# Side-chain choices in a minibinder against an HPt domain

The target is an HPt (histidine phosphotransfer) domain-containing protein from Spirochaetia, and the sequence here may be one domain of it. The site spans several helices and a loop, with a hydrophobic patch bordered by charged residues. The binder has 64 residues.

Target sequence: MAETSPVLDSDTIGKLRALNRPGKKDLVEELSELFFSDSPALLDTAQGCLESQDYDGLYKAIHRLKGSALYIGGAQLGELCQKIMASAKAEDENALSSEMQDLKPAYDRLAQALKSETSGG

Starting binder: SPKGYPINRRYAEKLRDRVLENLPELPNAEAKLRRLEEWKSIFLGAGSAGGADVFARLQRIARQ

Predicted starting complex, target first:
């Protein structure tokens, strides 16, 4: 039985912050900027693929989103992405319909957590 | 190339650059390689060849 992952993995964030240097831009902020720049298009692509029953395209878009999420500590979103990838491979339309409804809310929770991590500094 | 590769590589490259800025503070290649192992799972956990390539390049630099 899988346990619920945190929205943002504190161990990963801690490792990223350990690489910060005085006078240099915050690494969490830099990676967050990449995430906010790239992820909306991936969400749109994934939704379009679902609607057109392009399960291979869906798998690929979600795999990219998972990778981006994991680099910044987005464990909860990464776990959902893994479920969607498995359901896409199985062509399980019922599971995909339910899981894809959770995608935007999971993305929004991660986005809010990242903003909180960078706004206090 | 595939749509996901350039995106994931940019994350790996930003992480790479910060690791490189930190490595000179370590006393020898063995210490640098041990430090790099702390991030191996992040580079490889995304499942992209770009992350693995970046990590391998960091190891080569650490051995110099």
């Amino acid at each position: 039985m899988a346990e619920t992952s945190p929205v943002l993995d504190s161990d990963t964030i801690g490792k990223l912050r350990a690489l910060n240097r005085p006078g240099k831009k915050d690494l969490v902020e830099e990676l967050s900027e990449l995430f906010f720049s790239d992820s909306p298009a991936l969400l749109d692509t994934a939704q379009g693929c679902l609607e057109s029953q392009d399960y291979d395209g869906l798998y690929k878009a979600i795999h990219r989103l998972k990778g981006s999420a994991l680099y910044i500590g987005g464990a909860q979103l990464g776990e959902l992405c893994q479920k969607i990838m498995a359901s896409a491979k199985a062509e399980d339309e019922n599971a995909l319909s339910s899981e894809m409804q959770d995608l935007k809310p999971a993305y929004d929770r991660l986005a809010q957590a990242l903003k909180s991590e960078t706004s206090g500094g | 190339s595939p749509k996901g590769y350039p995106i994931n590589r940019r994350y790996a490259e930003k992480l790479r650059d910060r690791v490189l800025e930190n490595l000179p503070e370590l006393p020898n290649a063995e210490a640098k390689l041990r430090r790099l192992e702390e991030w191996k799972s992040i580079f490889l956990g995304a499942g992209s060849a770009g992350g693995a390539d970046v990590f391998a390049r960091l190891q080569r630099i650490a051995r110099q």

All structures and outcomes here are computed, so each ranking reflects a predicted interface and no laboratory measurement. Each step alters the baseline, the best design so far. Target residues are always marked as such, and all others belong to the binder.

## Helix 2 and the target's first helix

Step 1, Ile42Leu, ranks higher and becomes the baseline. Isoleucine touches target Thr12 and Tyr71, whereas leucine lies against target Thr12, Lys15 and Leu16. Neighboring Ser41 gains a hydrogen bond to target Lys15, although Arg18 and Asn22 stop packing against target Leu19. The two side chains are the same size, so the benefit probably comes from shape: leucine branches farther from the backbone and is generally more comfortable in a helix.

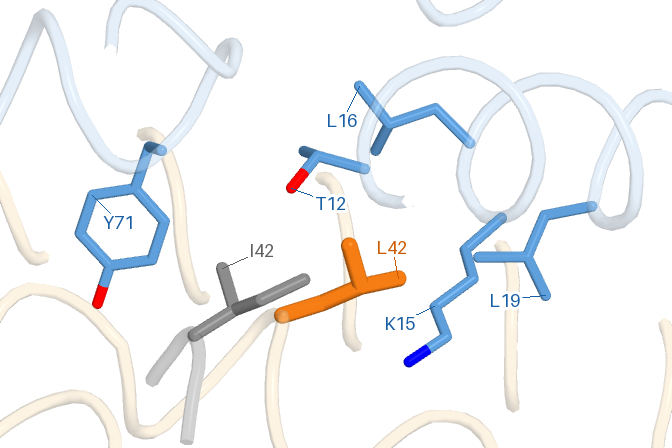
Ile42Leu, with the old side chain gray, the new one orange, and target Thr12, Lys15, Leu16, Leu19 and Tyr71 blue. Dashes in these pictures mark polar contacts in a single prediction; the text goes by what most predictions agree on, which may be fewer bonds.

## Along helix 1

In step 2, Arg18Lys leaves computed binding about level, and arginine stays. Lysine preserves the salt bridge to target Glu30, the hydrogen bond to the backbone of target Lys25 and the contact with target Leu27. It adds packing against target Leu19 but loses the hydrogen bond to target Asn20, while Glu21 loses its salt bridge to target Lys24. Either long, positive side chain seems adequate.

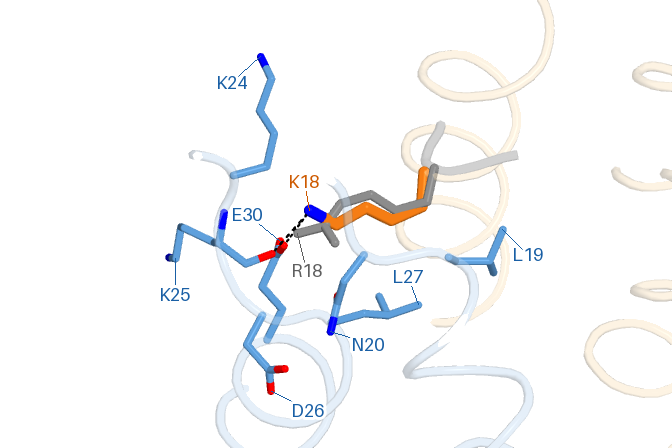
Arg18Lys among target Leu19, Asn20, Lys25, Leu27 and Glu30.

Step 3, Ile7Tyr + Ser48Leu, ranks about the same and is set aside. Tyrosine keeps isoleucine's contact with target Arg64 but gives up target Asp38. In the loop after helix 2, serine only grazes target Tyr71, while leucine rests on target Gly67. Together, the bulkier side chains bring no net advantage.

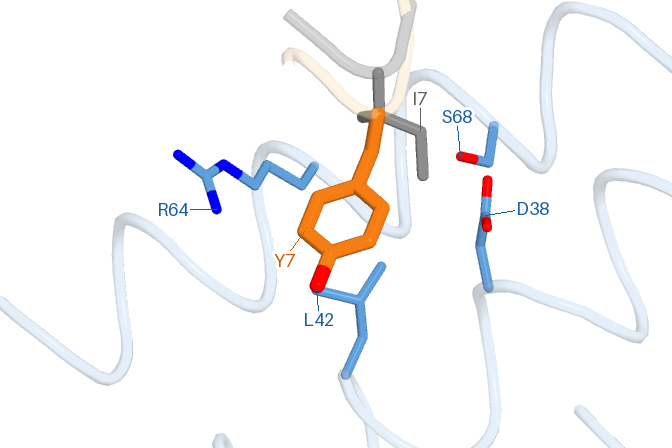
Ile7Tyr beside target Asp38, Leu42, Arg64 and Ser68.

With Asn8His in step 4, computed binding goes up, and histidine is carried forward. Like asparagine, it packs against target Gly67 and Tyr71 and hydrogen-bonds to the backbone of target Ser68. It also reaches target Arg64, adding packing and a hydrogen bond to that backbone. Glycine leaves a shallow spot on a helix surface, which the larger ring may cover better.

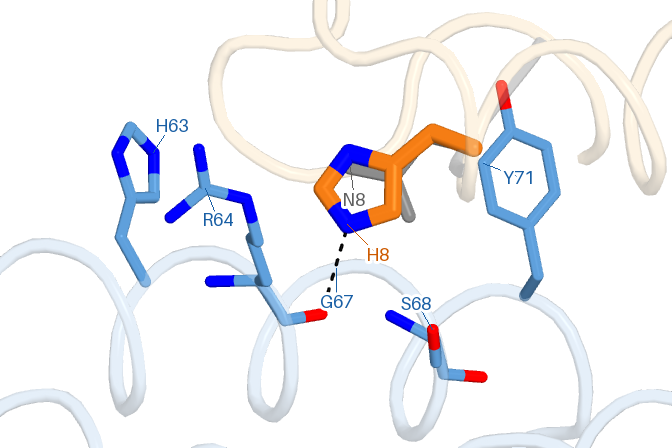
Asn8His facing target Arg64, Gly67, Ser68 and Tyr71.

Step 5, His8Leu, makes little difference to the ranking, so histidine remains. Leucine sits against target Gly67, Ser68 and Tyr71 without histidine's hydrogen bonds. This suggests that filling the space matters more than those bonds do.

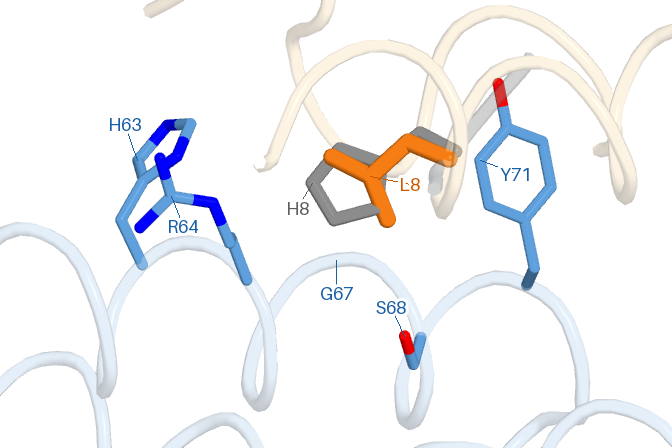
His8Leu facing target Arg64, Gly67, Ser68 and Tyr71.

## The binder's loops and helix 2

Step 6, Tyr5Asp + Trp39Asn, ranks higher, and both substitutions join the baseline. Tyr5, in the loop before helix 1, touches target His63 and Arg64 and hydrogen-bonds to the former. Aspartate leaves the histidine and forms a salt bridge with the arginine. On helix 2, Trp39 rests on target Leu19, which asparagine hardly reaches. Elsewhere, His8 shifts its packing from target Tyr71 to target His63, Ala12 meets target Tyr71, and Asn22 gains a hydrogen bond to target Arg21. Charge pairing is a plausible explanation, but neither substitution is tested alone.

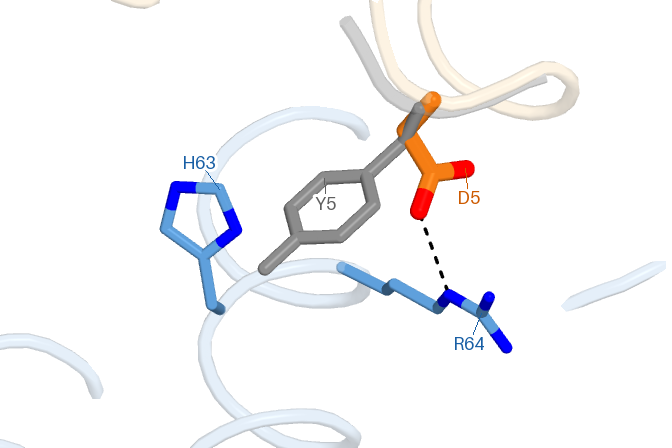
Tyr5Asp next to target His63 and Arg64.

In step 7, Arg35Leu + Ala46Pro sends computed binding sharply down, and the pair is dropped. Arg35 has no lasting target contact, and leucine merely brushes target Leu19. Ala46 fits against target Gly67 and Tyr71, while proline holds neither. Hydrogen bonds from Arg18, Asn22 and Ser41 also disappear, despite some new packing along helix 1. Proline restricts the backbone and may reshape the loop enough to shift the binder, though its effect cannot be separated from that of Leu35.

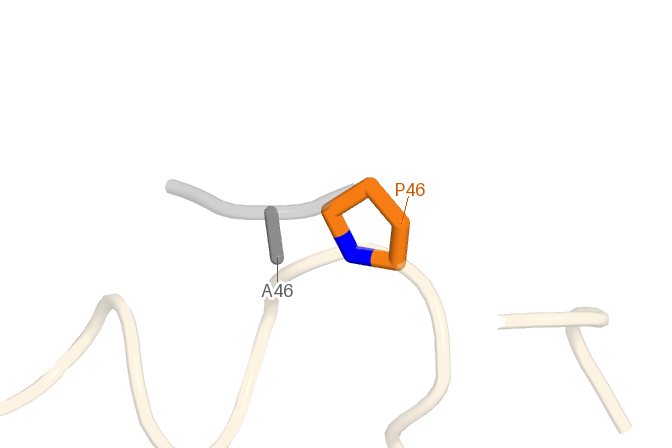
Ala46Pro, with the old binder overlaid on the new pose and no target residue near enough to draw.

## Around the target's loop and nearby leucines

Step 8, Arg18Leu, ranks lower, so arginine is retained. Leucine still touches target Leu19 and Leu27, but it cannot form the salt bridge to target Glu30 or the hydrogen bonds to target Asn20 and Lys25. Since lysine is tolerated here, the likely requirement is a positive, hydrogen-bonding tip on a long side chain.

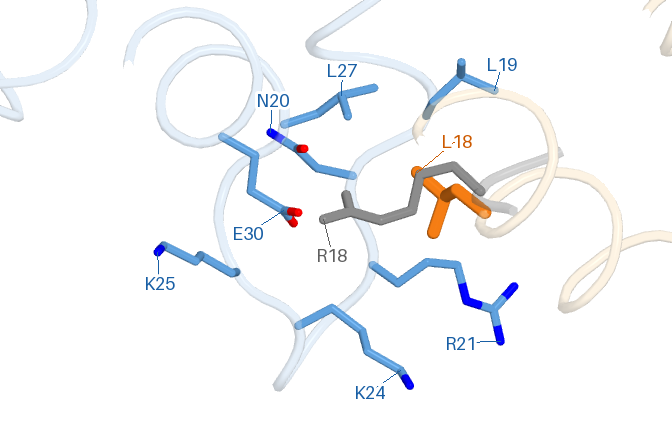
Arg18Leu among target Leu19, Asn20, Lys25, Leu27 and Glu30.

Leu15Ile + Asn22His, step 9, leaves the ranking essentially unchanged and is not kept. Position 15 trades target Tyr71 for target Leu16 and Leu31. Histidine preserves asparagine's hydrogen bonds to target Arg21 and the backbone of target Leu19, and adds packing against that leucine. The backbone of Phe43 also gains a hydrogen bond to target Tyr71, so new contacts alone do not guarantee a higher rank.

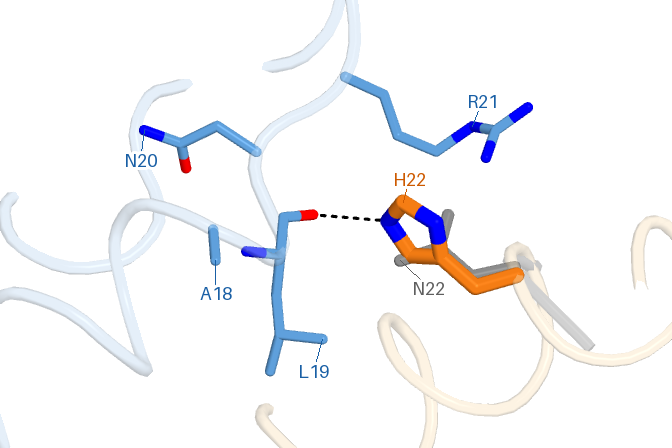
Asn22His, one of the paired substitutions, near target Ala18, Leu19, Asn20 and Arg21.

Step 10 takes Asn22His alone, and computed binding holds steady, leaving asparagine in place. Histidine again makes the same hydrogen bonds and leans on target Leu19. The two polar side chains appear interchangeable here.

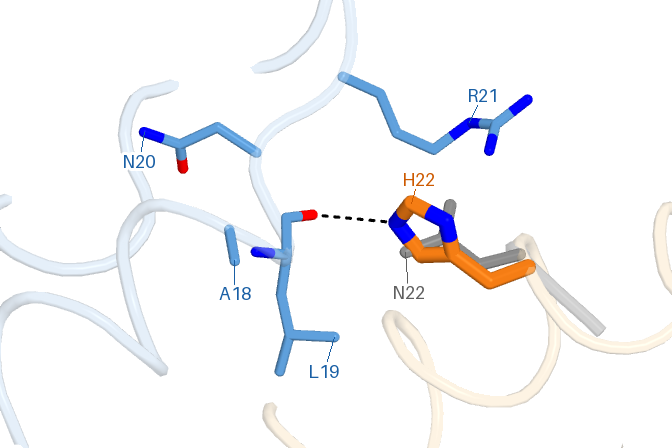
Asn22His near target Ala18, Leu19, Asn20 and Arg21.

Leu15Ile alone, in step 11, ranks alongside the baseline without replacing it. Contact again moves from target Tyr71 to target Leu16 and Leu31, and Ala46 loses touch with target Gly67. One hydrophobic contact apparently compensates for another. Steps 10 and 11 together indicate that step 9 conceals no gain cancelled by a loss.

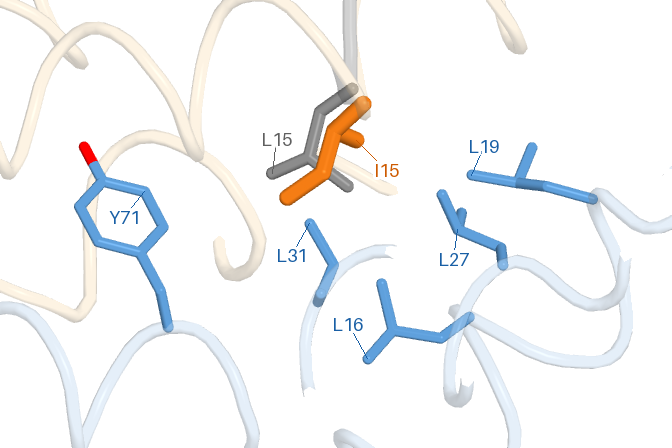
Leu15Ile surrounded by target Leu16, Leu19, Leu27, Leu31 and Tyr71.

Step 12, Arg35Phe, has no clear effect on computed binding and is not adopted. The ring reaches target Leu19, whereas arginine has no stable partner, but Asn22 loses its hydrogen bond to target Arg21. These changes may offset each other.

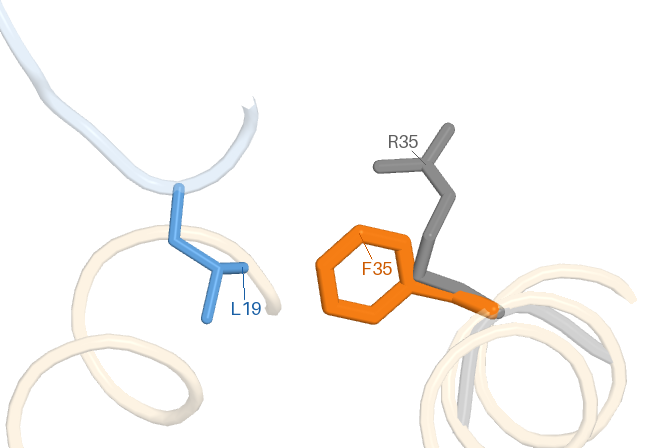
Arg35Phe beside target Leu19.

## The rim and center of the interface

Computed binding goes down with Lys14Tyr + Glu25Ile in step 13, and the baseline stands. Both substitutions remove a salt bridge from helix 1. Tyrosine lies across target Glu30, Leu31 and Leu34 but lacks lysine's charge to pair with the glutamate. Isoleucine scarcely meets target Arg21, the partner of Glu25. Lost charge pairing probably explains the drop, although each position's share is unknown.

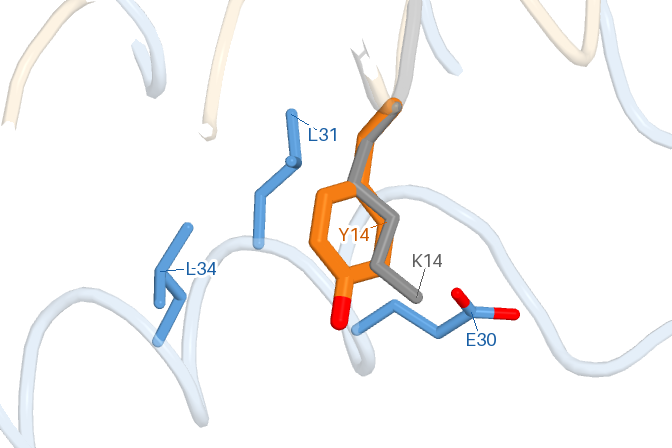
Lys14Tyr against target Glu30, Leu31 and Leu34.

Step 14, Asn22His + Gly50Ala, ranks about level and is left behind. Histidine packs against target Leu19 and Arg21, this time without a hydrogen bond to the arginine, which instead forms a salt bridge with Glu21. On helix 3, alanine makes a glancing contact with target Tyr71 where glycine has no steady one, probably too little to matter.

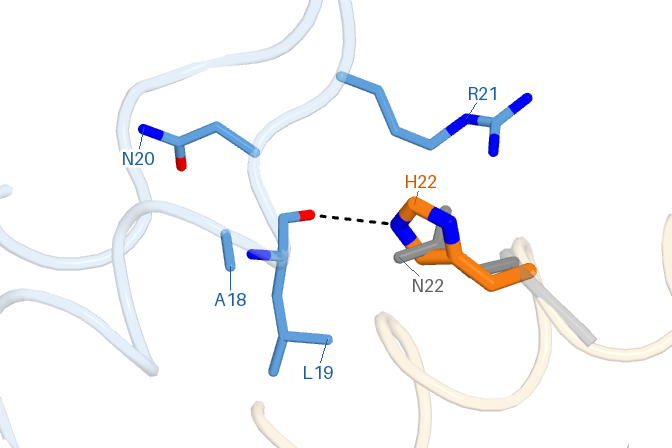
Asn22His alongside target Ala18, Leu19, Asn20 and Arg21.

In step 15, Leu15Ile + Lys32Arg gives much the same computed binding, and neither is retained. Isoleucine repeats the contact exchange of step 11. Neither lysine nor arginine at position 32 engages the target consistently, which fits the neutral result.

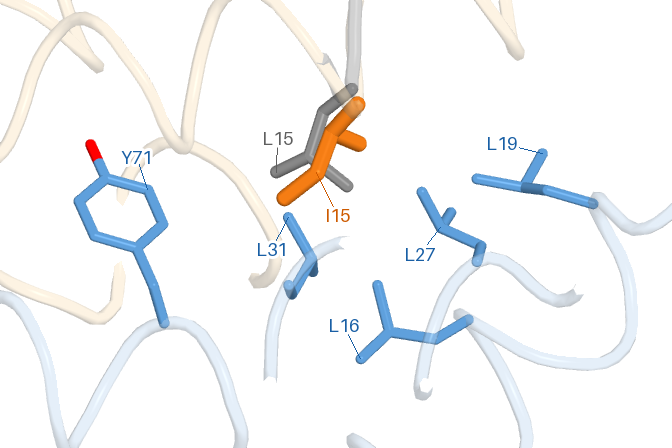
Leu15Ile with target Leu16, Leu19, Leu27, Leu31 and Tyr71.

Step 16, Leu15Ile + Arg35Phe, roughly ties with the baseline, which stays. Isoleucine now reaches target Leu16 and Leu31 while keeping target Tyr71. Phenylalanine again meets target Leu19, and Asn22 again loses its hydrogen bond to target Arg21. These individually neutral substitutions remain neutral together.

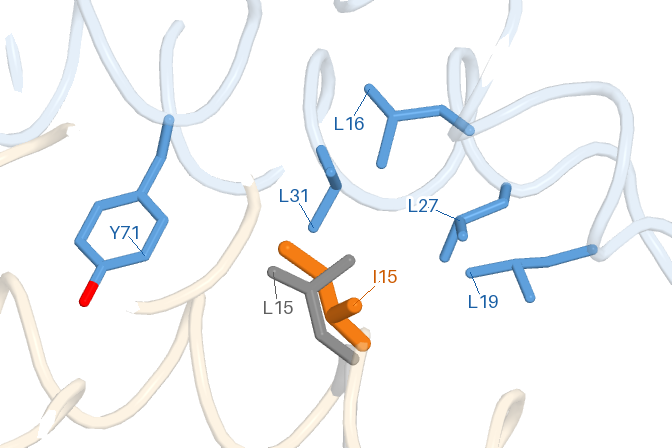
Leu15Ile amid target Leu16, Leu19, Leu27, Leu31 and Tyr71.

## The whole interface

The best design is that of step 6. It carries Tyr5Asp + Asn8His + Trp39Asn + Ile42Leu and ranks far higher than the start.

Final binder: SPKGDPIHRRYAEKLRDRVLENLPELPNAEAKLRRLEENKSLFLGAGSAGGADVFARLQRIARQ

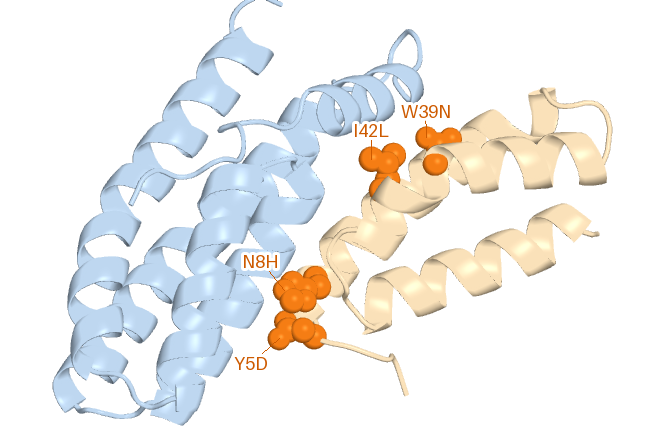
The final complex, with the target pale blue, the binder pale orange and side chains that differ from the start as orange spheres.

The predictions favor a binder whose first helix sets hydrophobic side chains between complementary charges. At the center, Tyr11 contacts target Leu31, Leu34, Phe35, Ser68, Tyr71 and Ile72, while nearby Arg10 pairs with target Asp38. Neither is varied, so their importance is inferred from the modelled structure alone.

Among the tested positions, computed binding favors leucine over isoleucine at 42, histidine or leucine over asparagine at 8, and arginine or lysine at 18 opposite target Glu30. It also favors Asp5, facing target Arg64, in combination with Asn39. Positions 15, 22 and 32 tolerate the similar side chains tried, without gain.

The predictions argue against replacing the charge at 18 with leucine, or giving up the salt bridges of Lys14 and Glu25 together. They most strongly disfavor Pro46 combined with Leu35, which makes a small alanine against target Gly67 and Tyr71 the safer choice in that loop.